Biochemist: How does a binder grip a protein face where aromatic rings sit exposed among charged and polar groups? That is the problem posed by this cold shock domain-containing protein from the Terrabacteria group.

The target sequence is: MTEIYTGTVKWFNTTMGYGFIVRDDGGGDVYVRFNAIIGDEEQRALLAEQRVEFQLTVGENGPEAHEVRGIE

The starting design, a helical minibinder of 78 residues, is: GPREAVLAMLREVAAAPPSSALMKAAQFHHDYEELMGPSEETTKEMERLMRELIDAIDNHDDDTIRERISDIFDLVRQ

A model of the two together, with the target as the first chain:
Amino acid sequence: MTEIYTGTVKWFNTTMGYGFIVRDDGGGDVYVRFNAIIGDEEQRALLAEQRVEFQLTVGENGPEAHEVRGIE
Amino acid sequence: GPREAVLAMLREVAAAPPSSALMKAAQFHHDYEELMGPSEETTKEMERLMRELIDAIDNHDDDTIRERISDIFDLVRQ
Repeated sequence: MTEIYTGTVKWFNTTMGYGFIVRDDGGGDVYVRFNAIIGDEEQRALLAEQRVEFQLTVGENGPEAHEVRGIE
Repeated sequence: GPREAVLAMLREVAAAPPSSALMKAAQFHHDYEELMGPSEETTKEMERLMRELIDAIDNHDDDTIRERISDIFDLVRQ
């Protein structure tokens, strides 16, 4: 069963290939790597304040987003 | 000042438990870039050290984590 979350990109560093998403549901910030973003390899980036939906995994390093795509 | 703020954030990274180390390191680098401004040489070195630090955190390599944090402290203080 896959839970879909929504949130807003806090920031994304295109040089380093990572950033954070602020969850709509009030959970803590979620780490996102460029390879978790759905799209062409050259266009895998996010913009600050961009609205997104994503799946969430909580592992040893904390919450991380997967299957990230823009909405709205 | 900005240097003191950066050093304080780096101490938080050094003290972070494994479950938050990756997020705190990533946030530190973002804040470093915002506070220290552009120095092309120092920015490139910080990027290299951060890539190595994040990789070490991903691999739970505690010795490398400590070494990279020490290297980053040295870079900020010079």

Structural biologist: All the structures and binding effects here are computed rather than measured, and they may be mistaken. The target's strands display Trp11, Tyr18, Phe20 and Tyr31, and the binder lays its second helix across them. Its third helix reaches the target's Thr15, Met16 and Arg33. Each mutant is compared with the parent sequence, meaning the best design up to that point.

Biochemist: Take Met9Lys with His60Lys. Met9, in the binder's first helix, has no lasting target contact, while its loop residue His60 rests against the target's Glu60 and hydrogen-bonds to it.

Structural biologist: The pair is predicted to be helpful, and both mutations enter the parent sequence. Lys9 makes no lasting contact either. Lys60 stays against Glu60 and hydrogen-bonds to the target's Asn61. A positive charge plausibly suits that acidic neighbor, but neither mutation can be credited alone.

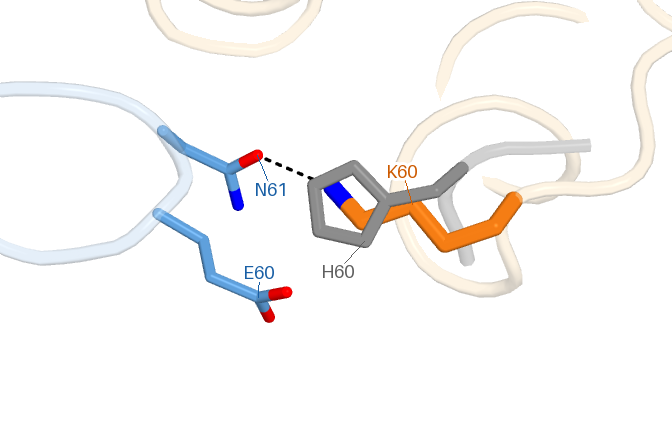
His60Lys beside the target's Glu60 and Asn61, with the old side chain gray, the new one orange and target residues blue. Only one of the repeated predictions is pictured each time, with dashes for its possible hydrogen bonds; the text goes by what most predictions agree on, which may be fewer bonds.

Biochemist: What about Ala26Val? This alanine in the second helix faces the target's Tyr18, Phe20 and Tyr31.

Structural biologist: Predicted affinity is higher, so valine is kept. It touches the same rings and adds the target's Trp11. Its extra methyl groups probably cover aromatic surface that alanine leaves open.

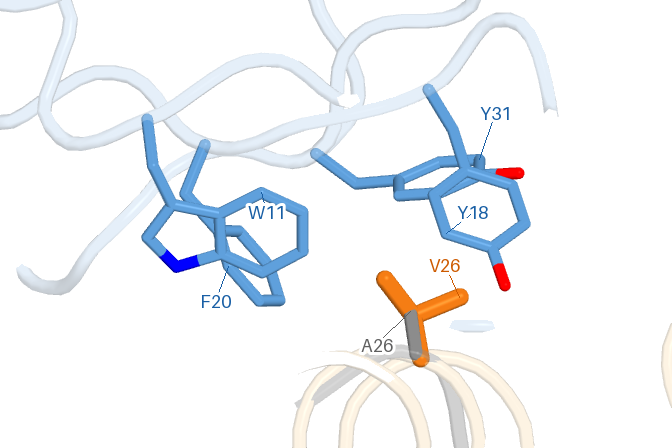
Ala26Val with the target's Trp11, Tyr18, Phe20 and Tyr31.

Biochemist: In the third helix, Ile54 leans on the target's Tyr18. How does Ile54Glu fare?

Structural biologist: It is predicted to destabilize the complex greatly. The glutamate only grazes the target's Tyr18, Tyr31 and Arg33. The binder's Leu22 loses the target's Asn61, and its Met23 trades Pro63 for Tyr31 and Asn61. A carboxylate is likely a poor substitute for hydrocarbon against a ring, even with an arginine nearby.

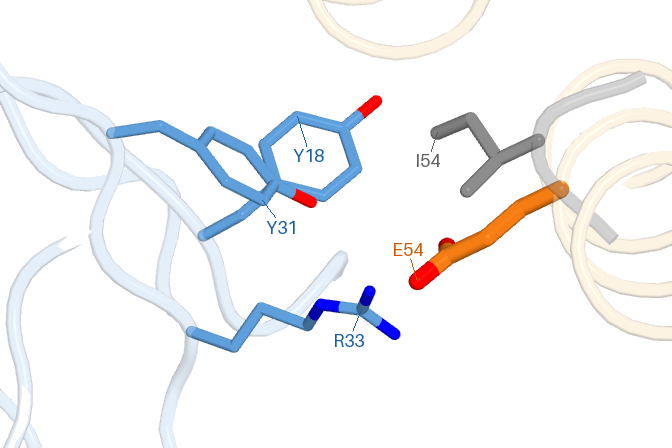
Ile54Glu with the target's Tyr18, Tyr31 and Arg33.

Biochemist: Ile57, in the same helix, just brushes the target's Asn61. What does Ile57Val do?

Structural biologist: That mutant is far inferior by the score. Valine brushes Asn61 too, so the contacts don't explain it. The missing carbon might matter for packing within the binder.

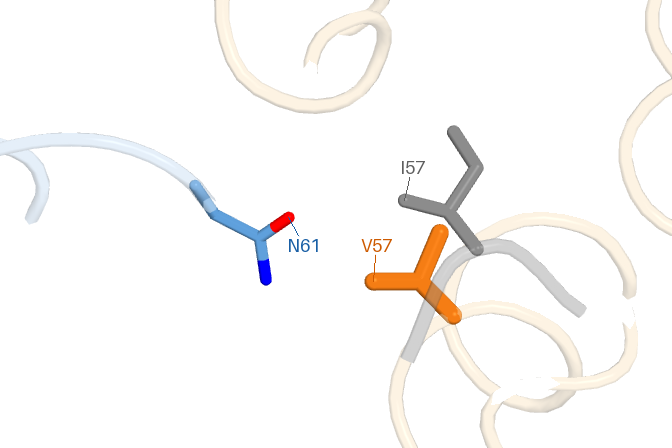
Ile57Val near the target's Asn61.

Biochemist: Consider Ala15Lys with Pro18Arg. The binder's Ala15, in the first helix, has no stable contact, and its loop residue Pro18 skims the target's Glu60 and Asn61.

Structural biologist: Together they are predicted to be harmless, but bring no gain and are not kept. Lys15 finds no steady partner, and Arg18 only skims the same residues. Merely placing a positive charge near the target's Glu60 seems insufficient.

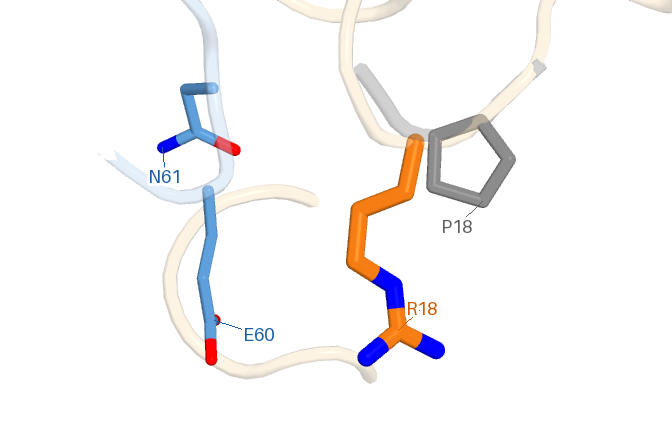
Pro18Arg near the target's Glu60 and Asn61.

Biochemist: And Val26Met? The parent's valine touches the target's Trp11, Tyr18, Phe20 and Tyr31.

Structural biologist: Methionine is predicted to stabilize the complex, and it joins the parent sequence. It gives up Trp11 but retains the other rings, while the binder's Met23 gains contact with the target's Asp29 and Tyr31. A flexible, sulfur-containing chain can mold itself to aromatic faces, which may matter more than how many it reaches.

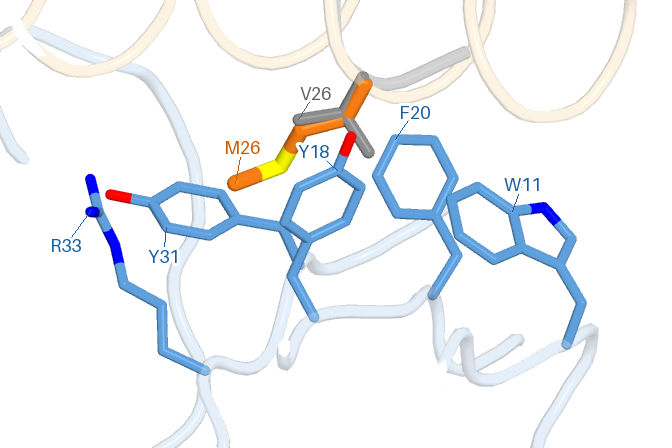
Val26Met with the target's Trp11, Tyr18, Phe20, Tyr31 and Arg33.

Biochemist: Met26 now lies on the target's Tyr18, Phe20 and Tyr31. What happens with Met26Tyr?

Structural biologist: It is expected to hurt badly. No reliable bound arrangement emerges, so there are no new contacts to describe. Aromatic rings can stack, but a rigid, bulky one may not fit this space.

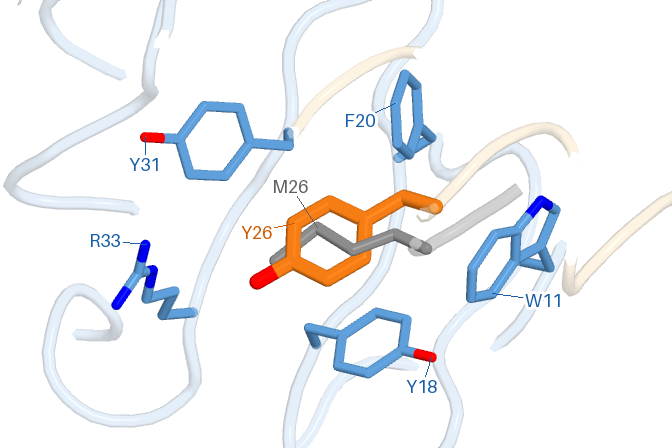
Met26Tyr with the target's Trp11, Tyr18, Phe20, Tyr31 and Arg33.

Biochemist: Ser19Gly and Gly37Pro both alter binder loops. Ser19 lightly touches the target's Glu60, Asn61 and Gly62, and Gly37 has no regular contact.

Structural biologist: Predicted affinity is about the same, and the parent sequence stands. Gly19 keeps those light touches, and Pro37 gains no regular contact. Both positions seem peripheral to binding.

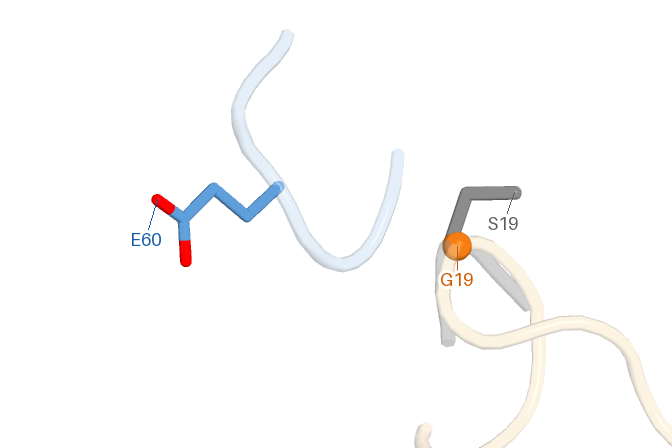
Ser19Gly near the target's Glu60.

Biochemist: Suppose that same serine, at the edge of the target's Glu60 to Gly62 loop, undergoes Ser19Asp.

Structural biologist: The mutation is expected neither to help nor to hurt, so serine stays. Asp19 forms a backbone-to-backbone hydrogen bond with the target's Gly62, and the binder's Met23 picks up the target's Val30. That bond doesn't use the carboxylate, and added contacts need not yield a net gain.

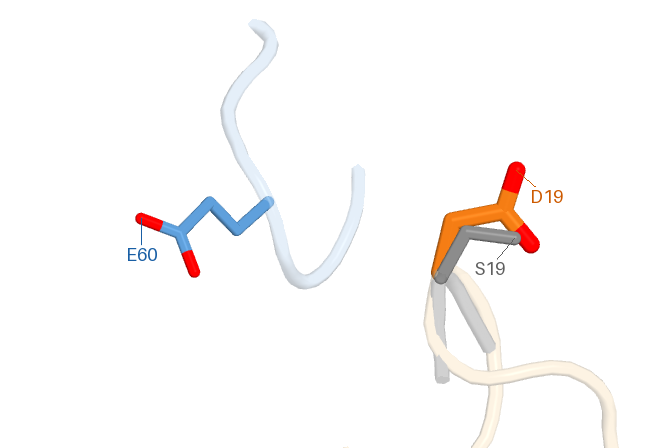
Ser19Asp near the target's Glu60.

Biochemist: What of Met26Arg, replacing the methionine that sits on the target's Tyr18, Phe20 and Tyr31?

Structural biologist: Predicted affinity is much lower, and the binder's placement becomes uncertain. Arginine can lie against rings, but here the cost of burying its charge probably dominates. The target's nearby Arg33 might also repel it.

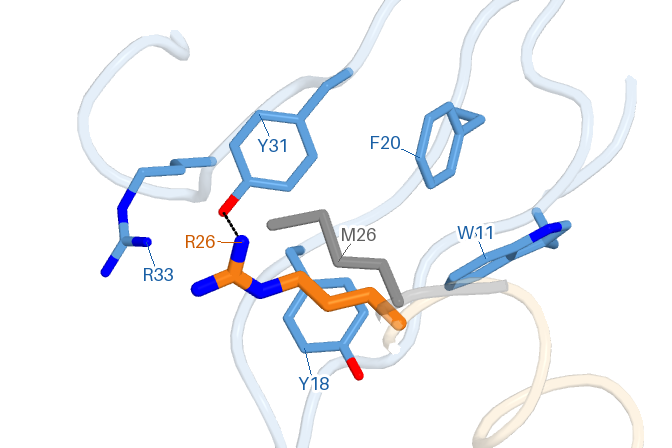
Met26Arg with the target's Trp11, Tyr18, Phe20, Tyr31 and Arg33.

Biochemist: Met23, also in the second helix, spans the target's Phe20, Asp29, Tyr31 and Pro63. How about Met23Ile?

Structural biologist: This is predicted to be very harmful. Isoleucine retains Phe20 and Tyr31 but loses Asp29 and Pro63. It is amply hydrophobic, so its shorter, branched shape is the likely problem.

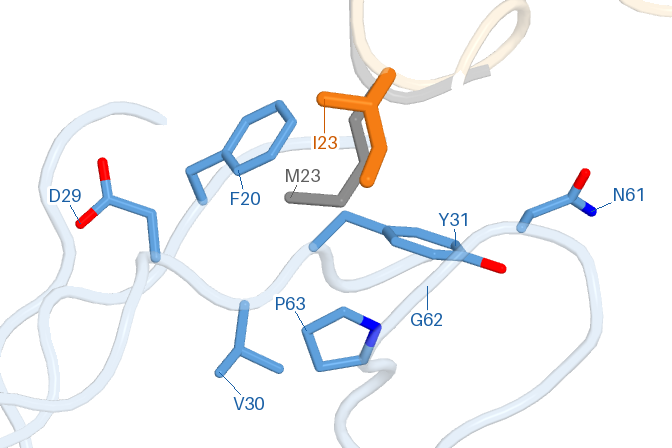
Met23Ile with the target's Phe20, Asp29, Tyr31 and Pro63.

Biochemist: Now Ser19Gly with Met26Gln. The serine grazes the target's loop around Asn61, and the methionine covers its Tyr18, Phe20 and Tyr31.

Structural biologist: By the score, this mutant is greatly inferior, and it has no dependable bound position. Ser19Gly is tolerated alongside Gly37Pro, so suspicion falls on glutamine, though it isn't isolated here. It resembles methionine in length, but its amide would be costly to strip of water among those rings.

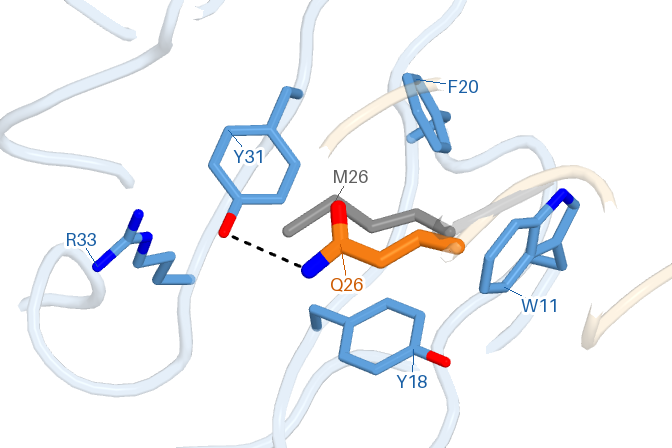
Met26Gln with the target's Trp11, Tyr18, Phe20, Tyr31 and Arg33.

Biochemist: Farther along the second helix, His30 rests on the target's Trp11. What is the prediction for His30Met?

Structural biologist: A large drop in predicted affinity. Yet Met30 touches the target's Lys10, Trp11 and Phe20, and the binder's His29 and Glu33 both gain contact with Trp11, the latter including a hydrogen bond. Those additions don't account for the loss. Perhaps histidine's flat ring suits the indole better.

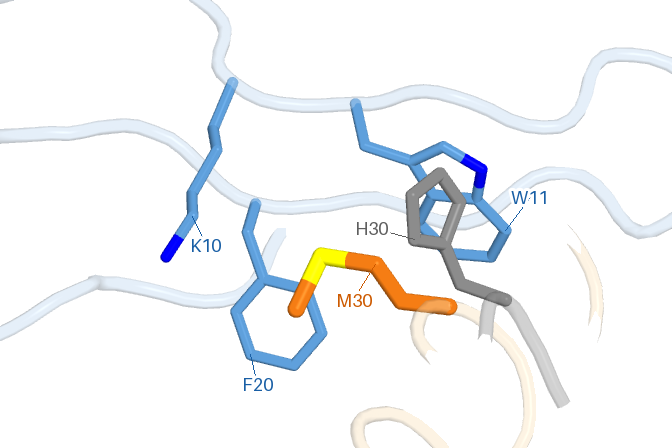
His30Met with the target's Lys10, Trp11 and Phe20.

Biochemist: Met26Leu and Gln27Phe change neighbors in that helix. Met26 contacts the target's Tyr18, Phe20 and Tyr31, and Gln27 lies against Phe20.

Structural biologist: The combination is predicted to destabilize the complex severely. Leu26 keeps the same rings, and Phe27 touches Trp11 as well as Phe20. However, the binder's Met23 loses the target's Asp29 and Pro63, and its Glu33 loses a hydrogen bond to the target's Asn13. The new shapes may shift the helix, but the blame can't be assigned to either one.

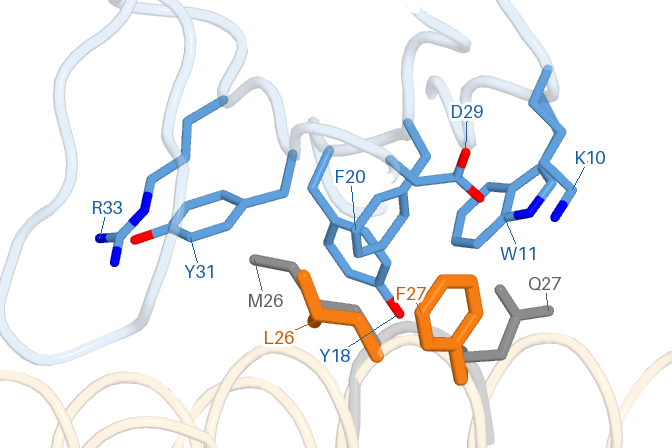
Met26Leu and Gln27Phe with the target's Trp11, Tyr18, Phe20, Asp29 and Tyr31.

Biochemist: Near the start of the second helix, Leu22 sits against the target's Tyr31 and Asn61. What follows from Leu22Gln?

Structural biologist: Glutamine is expected to hurt a great deal, and the complex can't be modelled with confidence. The likely reason is that Tyr31 loses a nonpolar cover.

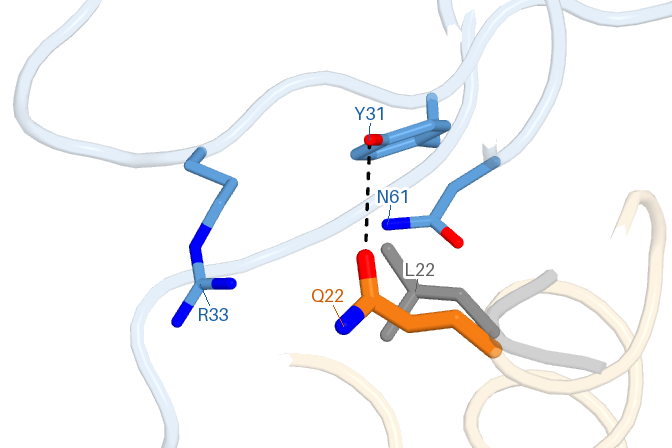
Leu22Gln with the target's Tyr31, Arg33 and Asn61.

Biochemist: And Leu22Asn, at that same contact with the target's Tyr31 and Asn61?

Structural biologist: It too is predicted to be highly harmful, with no trustworthy binding geometry. Asparagine is close to leucine in shape, so the two amide mutants together suggest that polarity is the trouble.

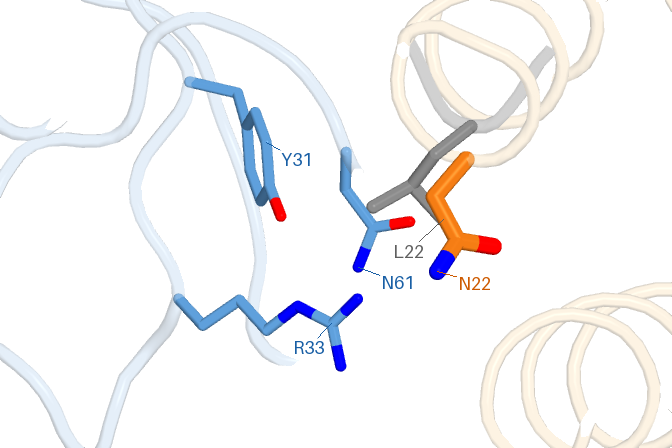
Leu22Asn with the target's Tyr31, Arg33 and Asn61.

Biochemist: Glu47, in the third helix, lies against the target's Met16. How does Glu47Asp compare?

Structural biologist: It is level with the parent sequence by the score, and is not adopted. Aspartate still touches Met16 and keeps the charge, so the extra methylene appears dispensable.

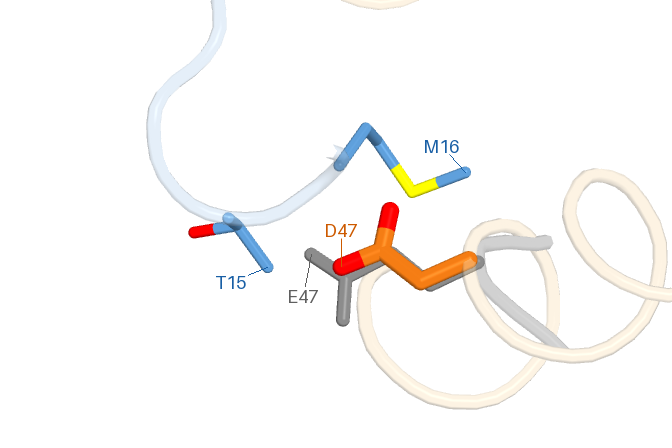
Glu47Asp with the target's Thr15 and Met16.

Biochemist: What about Leu22Gln with Ile57Asp? The leucine meets the target's Tyr31 and Asn61, and the isoleucine only just reaches Asn61.

Structural biologist: Predicted affinity falls steeply, and no convincing complex appears. Leu22Gln does that alone, so this says little about aspartate beyond its failure to compensate.

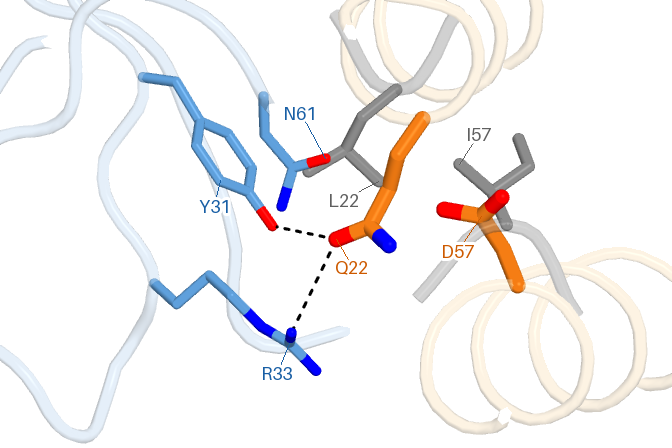
Leu22Gln and Ile57Asp with the target's Tyr31, Arg33 and Asn61.

Biochemist: Which design comes out best overall?

Structural biologist: The one carrying Met9Lys, His60Lys and Ala26Met, the last reached by way of valine. Its predicted affinity is far higher than the starting design's, and its interface is modelled with confidence.

Its sequence is: GPREAVLAKLREVAAAPPSSALMKAMQFHHDYEELMGPSEETTKEMERLMRELIDAIDNKDDDTIRERISDIFDLVRQ

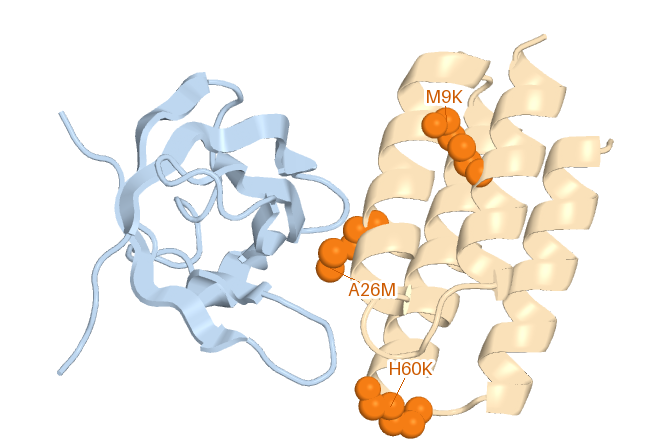
The whole final complex, with the target pale blue, the binder pale orange and side chains that differ from the start as orange spheres.

Biochemist: So what does this target want from a binder?

Structural biologist: The predictions favor closely fitted nonpolar side chains over the target's Tyr18, Phe20 and Tyr31. On the binder, that means leucine at 22, the long reach of methionine at 23 and 26, and isoleucine at 54. They also favor keeping His30 against the target's Trp11, and Ile57 despite its slight contact.

Polar interactions border that center in the model. The binder's His29, Glu33 and Arg51 hydrogen-bond to the target's Tyr18, Asn13 and Thr15 backbone, respectively. Its Asp58 forms a salt bridge with the target's Arg33, and its Lys60 forms one with Glu60 while hydrogen-bonding to Asn61. Most of these are not probed by mutation, and binder positions 19 and 47 tolerate the substitutions tried.

The predictions argue against amides at binder position 22, arginine, tyrosine and probably glutamine at 26, an acid at 54, and a shorter, branched chain at 23. They favor fit to the target's rings over simply adding hydrophobic bulk or contacts.